# Minibinder mutants against a Gossypium RNase H type-1 domain-containing protein

The target is an RNase H type-1 domain-containing protein from Gossypium.

Target sequence: MTHGEPLAGERTYLNTDGAVQMDSRAAVVGGVLRDKNGEWILGYNKYLGNCSILDAELWGILDGLKLIQRRGDAKVVIQSDSFEAVKAIHGSALKTSHSALIRRILRILSQENNWLLHYILREQNQSVDLIAKLTFGEMKIFN

Starting binder: ELEEELEKIKKILAEQLRKAAKAGLKEFVFEYLIEEYGINIKVVAYFENGKLVEKEVYPEPIEE

Binding was never measured, and every structure and effect described here is a computed prediction.

## 1. K19I

Binder K19, in the helix, hydrogen-bonds to the backbone of target K133 and rests against L134. Isoleucine here is predicted to improve binding, and the mutant becomes the parent, the best design so far. I19 loses the hydrogen bond but lies against both target residues, while binder Q16 and F28 gain contact with L134. A compact hydrophobic side chain probably suits the leucine and the nonpolar stem of the lysine.

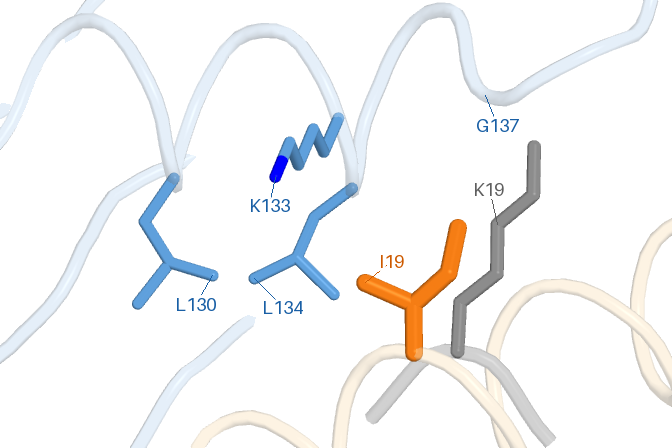
K19I beside target L130, K133 and L134, with the old side chain gray, the new one orange and target residues blue. In every panel, a dashed line is a polar contact in that particular model; the discussion ignores those that don't recur across predictions.

## 2. A20I

Helix residue A20 only grazes target L134. With isoleucine, predicted affinity falls, and the swap is dropped. I20 reaches L134, but binder I12, I19 and A23 lose contact with target Y47, K133 and L130, respectively. The added bulk may push the helix away.

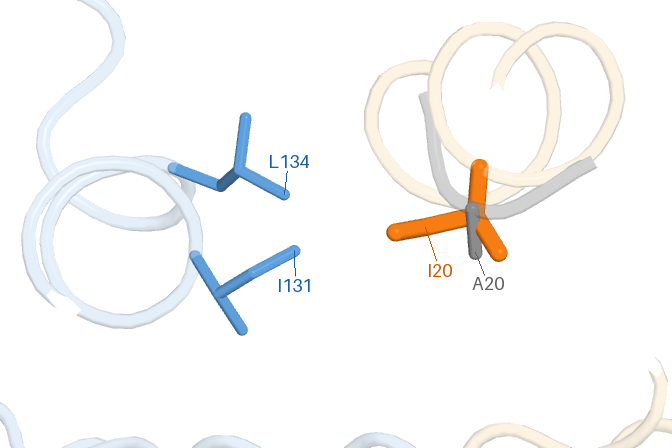
A20I with target I131 and L134.

## 3. I12K, E15K, Q16S

In the binder helix, I12 touches target Y47, E15 touches E138, and Q16 hydrogen-bonds to N45 and the L134 backbone. The mutant ranks better and becomes the parent. K12 still meets Y47, K15 hydrogen-bonds to the backbone of target G137, and S16 keeps only the N45 bond. Removing a negative charge beside E138 may help, although no swap is tested alone.

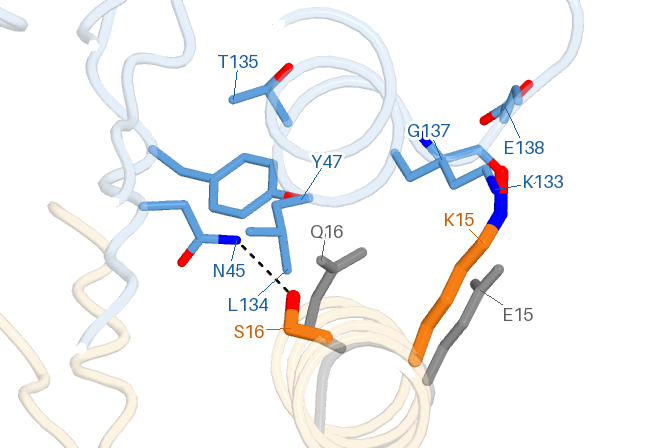
Q16S and E15K near target N45, L134, G137 and E138.

## 4. K15Y, E31S, Y32M

Binder K15 bonds to target G137. On the binder's first strand, E31 forms a salt bridge with target K46, and Y32 lies against Y47. These swaps are predicted to weaken binding sharply and are discarded. Y15 moves to target L134 and T135, S31 loses the salt bridge, and M32 still touches Y47. Binder I19, A23 and F28 lose contacts along the target's L130–L134 helix, suggesting a poorer fit there.

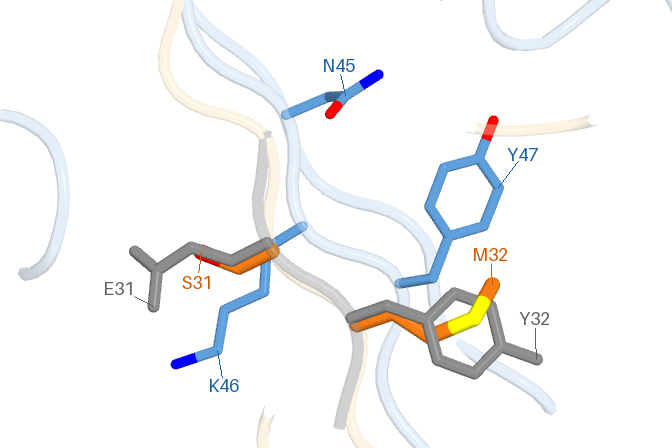
E31S and Y32M with target N45, K46 and Y47.

## 5. G24L, K26W, E35K

All three are binder loop positions: G24 brushes target W40, K26 makes a backbone hydrogen bond with I41, and E35 brushes G49. Predicted affinity falls steeply, so the parent stays. The mutant has no reliably modelled placement on the target. Glycine may permit a turn that leucine resists, but the cause cannot be isolated.

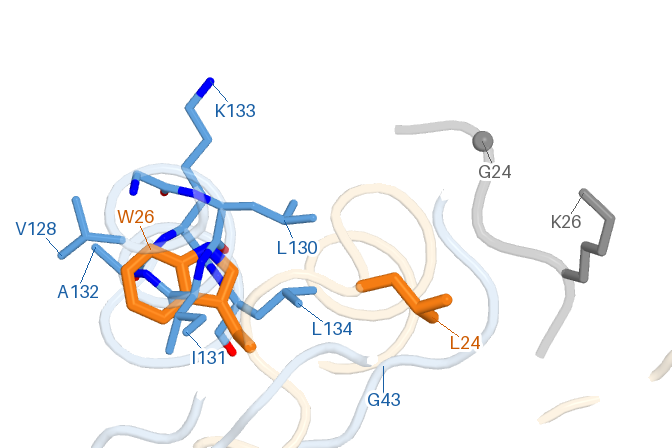
K26W and G24L overlaid on the parent's pose, with target G43 and V128 through L134.

## 6. E31S

Binder E31 pairs its backbone with target N45 and Y47 and its charge with K46. Serine alone is predicted to impair binding and is not kept. S31 retains that backbone pairing, but the salt bridge disappears, as do the backbone bonds from binder K26 and E27 to target I41. A new salt bridge between binder K15 and target E138 apparently does not compensate in this parent.

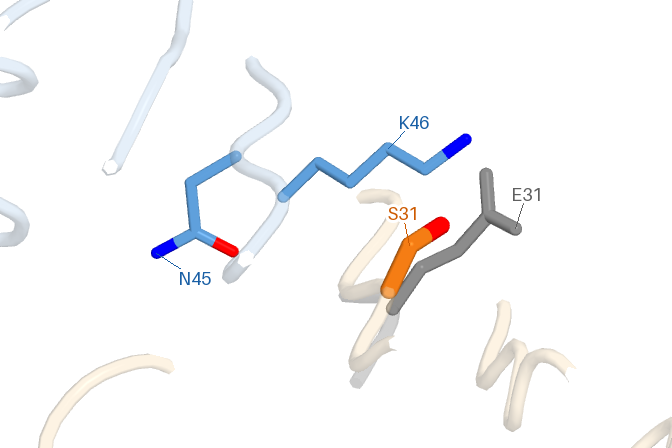
E31S with target N45 and K46.

## 7. K15V, A23G, Y32L

Binder K15 bonds to target G137, A23 sits against L130, and Y32 against Y47. This mutant ranks far worse and is set aside. Its position on the target is uncertain, so new contacts cannot be read. Valine and glycine both favor helices less than the residues they replace, and leucine lacks the aromatic ring; any of these could contribute.

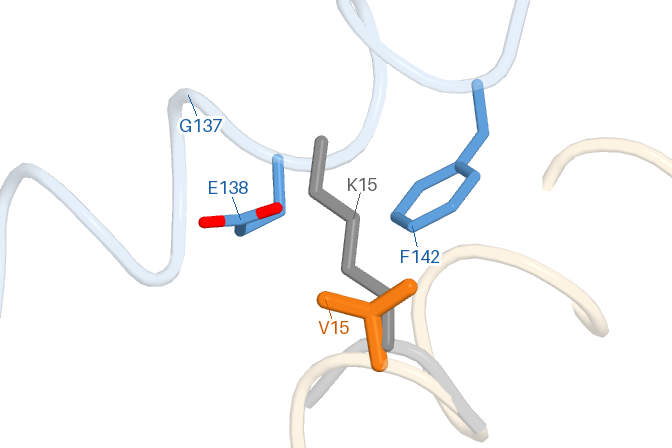
K15V near target G137, E138 and F142.

## 8. S16G, E27A, V29A

Binder S16 hydrogen-bonds to target N45, while strand residues E27 and V29 touch L42 and L67. Predicted affinity drops greatly, leaving the parent unchanged. The strand's backbone pairing survives and A29 still reaches L67, but the N45 side-chain bond from position 16 and the L42 contact are gone. Binder I19, A23 and F28 also lose contacts with the target helix. Smaller side chains probably leave the interface underfilled.

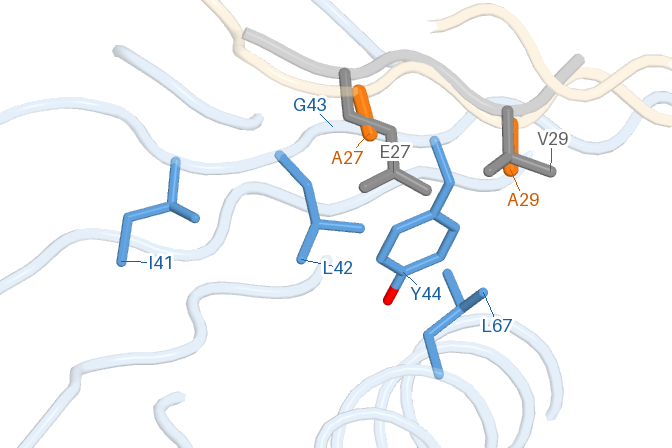
V29A and E27A with target I41 through Y44 and L67.

## 9. Y32H

Binder Y32 rests on target Y47. Histidine is predicted to impair binding severely and is rejected. H32 still touches Y47 and binder V29 gains target Y44, but binder K12, I19 and A23 lose Y47, K133 and L130. The larger, less polar tyrosine ring may help hold the binder helix in position.

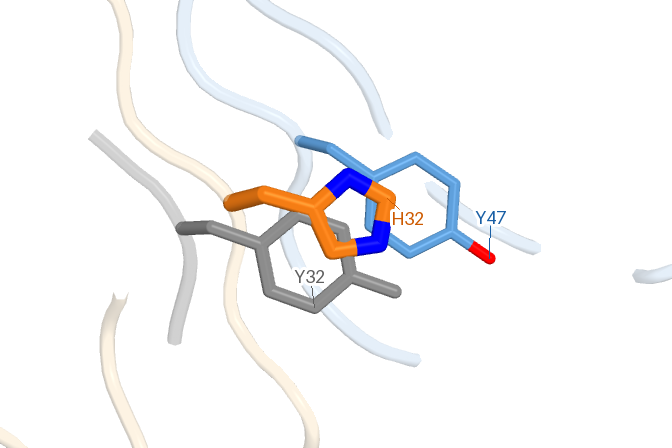
Y32H with target Y47.

## 10. I19D

Binder I19 lies against target K133 and L134. With aspartate the design ranks worse, and isoleucine stays. D19 hardly reaches either residue and forms no salt bridge with K133. Together with the first mutant, this suggests that the site rewards nonpolar contact over either charge.

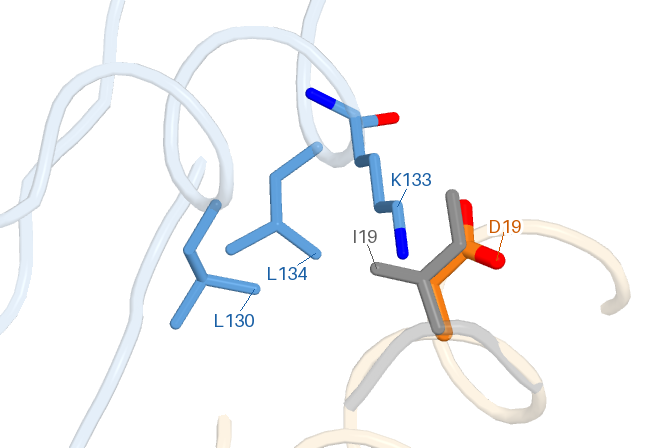
I19D with target L130, K133 and L134.

## 11. E31S, L33V, K42R, V53I

Binder E31 forms the salt bridge with target K46, L33 touches L48, and K42, on the second strand, lies near the like-charged R70. V53, on the third strand, has no stable target contact. The combination is predicted to strengthen binding and becomes the parent. S31 gives up the salt bridge, V33 keeps its backbone pairing and L48 contact, R42 remains near R70, and I53 stays off the target. The contacts do not explain the gain. Since E31S alone ranks worse, its companions probably compensate, perhaps because valine and isoleucine favor strands.

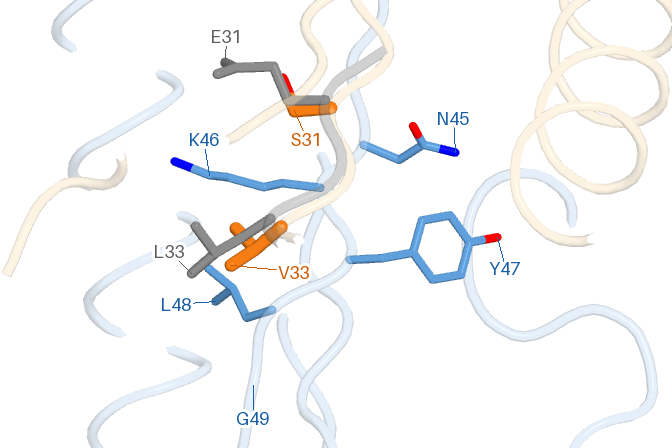
E31S and L33V along target N45 through G49.

## 12. I19Y, A23V, E27Q, F28S

Binder I19 and A23 contact the target helix, E27 touches target L42, and F28 spans G43, Y44, N45 and L134. A large fall in predicted affinity follows, and none of the swaps is kept. No dependable binding arrangement emerges. Losing the F28 ring, which links the target's strand and helix, is a plausible but unisolated cause.

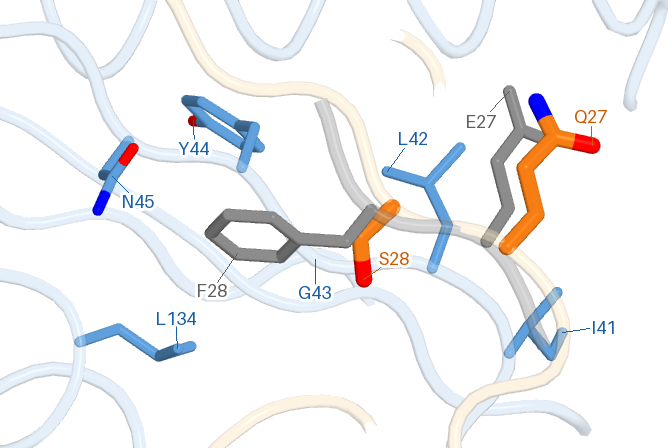
E27Q and F28S overlaid on the parent's pose, with target I41 through N45 and L134.

## 13. E35D

Binder loop residue E35 touches target G49 in the current parent. Aspartate is predicted to weaken binding, so glutamate remains. D35 has the same charge but only skims G49, suggesting that the extra length matters.

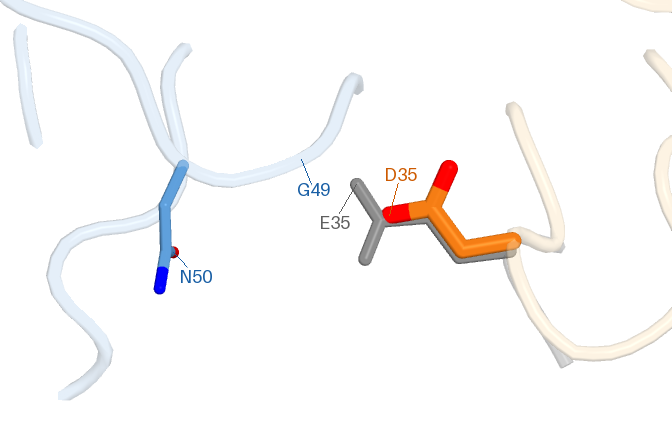
E35D with target G49 and N50.

## 14. S16Q, S31E, V33P, V57I

Binder S16 bonds to target N45, S31 touches K46, and V33 pairs with the Y47 backbone while touching L48. V57, on the third strand, makes no lasting target contact. The mutant ranks far worse and is dropped. Q16 adds hydrogen bonds to target Y47 and L134, E31 restores the salt bridge, and I57 remains off the target. P33 touches Y47 but loses the backbone pairing and L48. Proline has no amide hydrogen to donate, making it the likeliest cause.

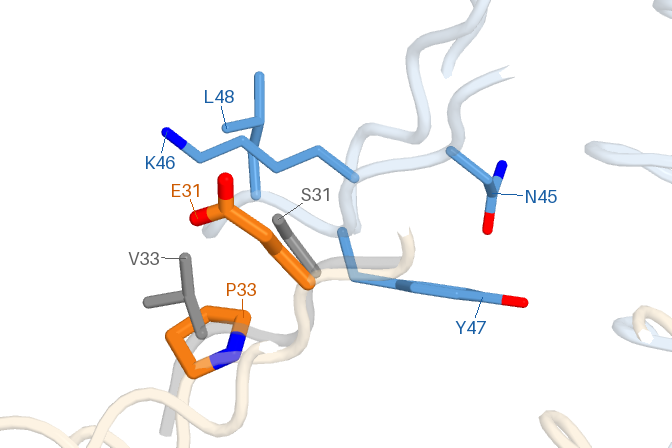
S31E and V33P along target N45 through L48.

## 15. K12V, A23P, V29L, F30Y

Binder K12 and F30 touch target Y47, A23 touches L130, and V29 touches L67. These swaps are predicted to impair binding greatly, and the parent is retained. The binder shifts: V12 moves to target L134 and T135, Y30 moves to N45 and T135, and P23 loses L130, although L29 keeps L67. Proline may distort the helix end, but the shift could involve any of the swaps.

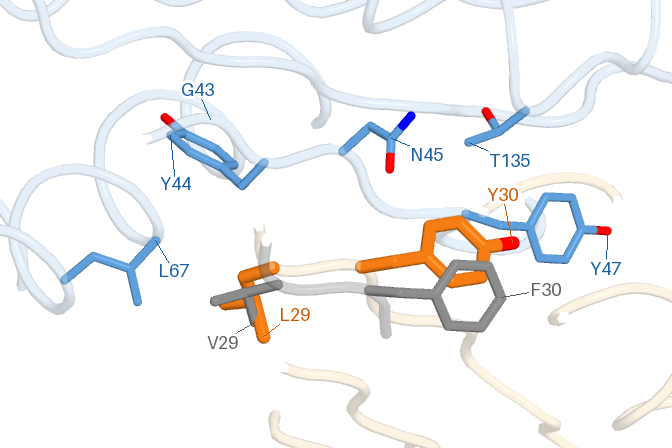
V29L and F30Y with target G43, Y44, N45, Y47, L67 and T135.

## 16. L25Q, V29I, V33T

Binder loop residue L25 nestles against target W40, L42 and G43, while V29 and V33 touch L67 and L48. Predicted affinity falls sharply, and the swaps are discarded. The mutant cannot be placed on the target with confidence. Glutamine and threonine bring polar groups to hydrophobic contacts, which may account for the loss.

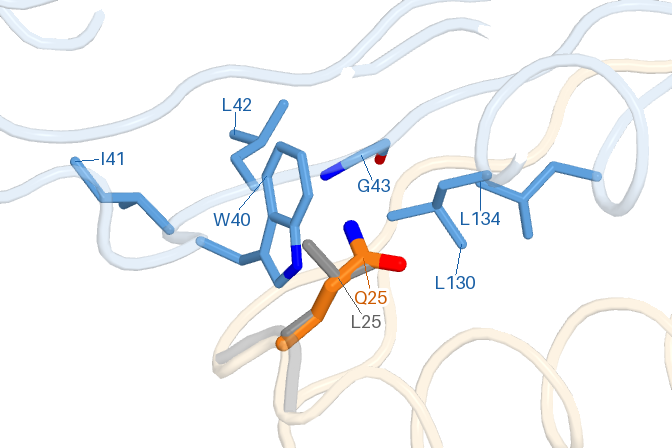
L25Q overlaid on the parent's pose, with target W40 through G43, L130 and L134.

## Best design and target preferences

Mutant 11 is the best design, carrying I12K, E15K, Q16S, K19I, E31S, L33V, K42R and V53I. It ranks far better than the start, and its predicted interface is confident.

Final binder: ELEEELEKIKKKLAKSLRIAAKAGLKEFVFSYVIEEYGINIRVVAYFENGKLIEKEVYPEPIEE

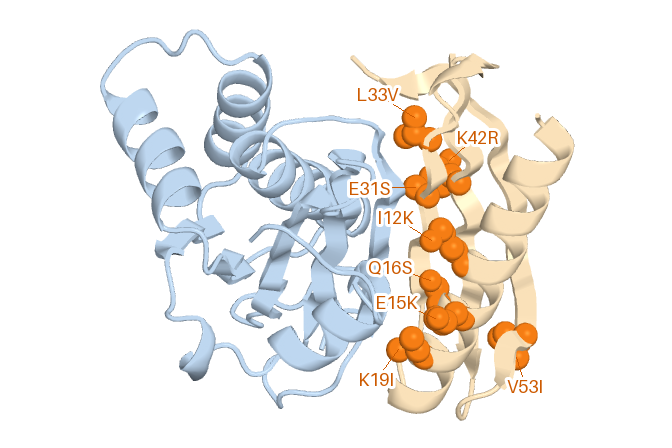
The final complex, with the target pale blue, the binder pale orange and side chains that differ from the start as orange spheres.

The predictions favor a binder whose residues 26–33 pair, backbone to backbone, with the target strand from I41 to Y47. Hydrophobic binder side chains accompany this pairing: L25 at target W40 and L42, F28 between the target strand and L134, V29 at L67, V33 at L48, and F30 and Y32 at Y47. Of these, only Y32 is tested alone.

On the binder helix, the predictions favor isoleucine at 19 against target K133 and L134, and alanine over isoleucine at 20. The best design also keeps A23 against target L130 and a polar residue at 16 for N45. At binder position 35, glutamate's reach toward target G49 is preferred. The salt bridge to target K46 appears useful but dispensable in a suitable background, while those from binder E63 to target K66 and R104 are untested.

The predictions argue against aspartate at binder positions 19 and 35 and histidine at 32. Less directly, since the swaps come in groups, they disfavor proline in the pairing strand or at the helix end, glycine in the helix, and small or polar replacements at the hydrophobic contacts.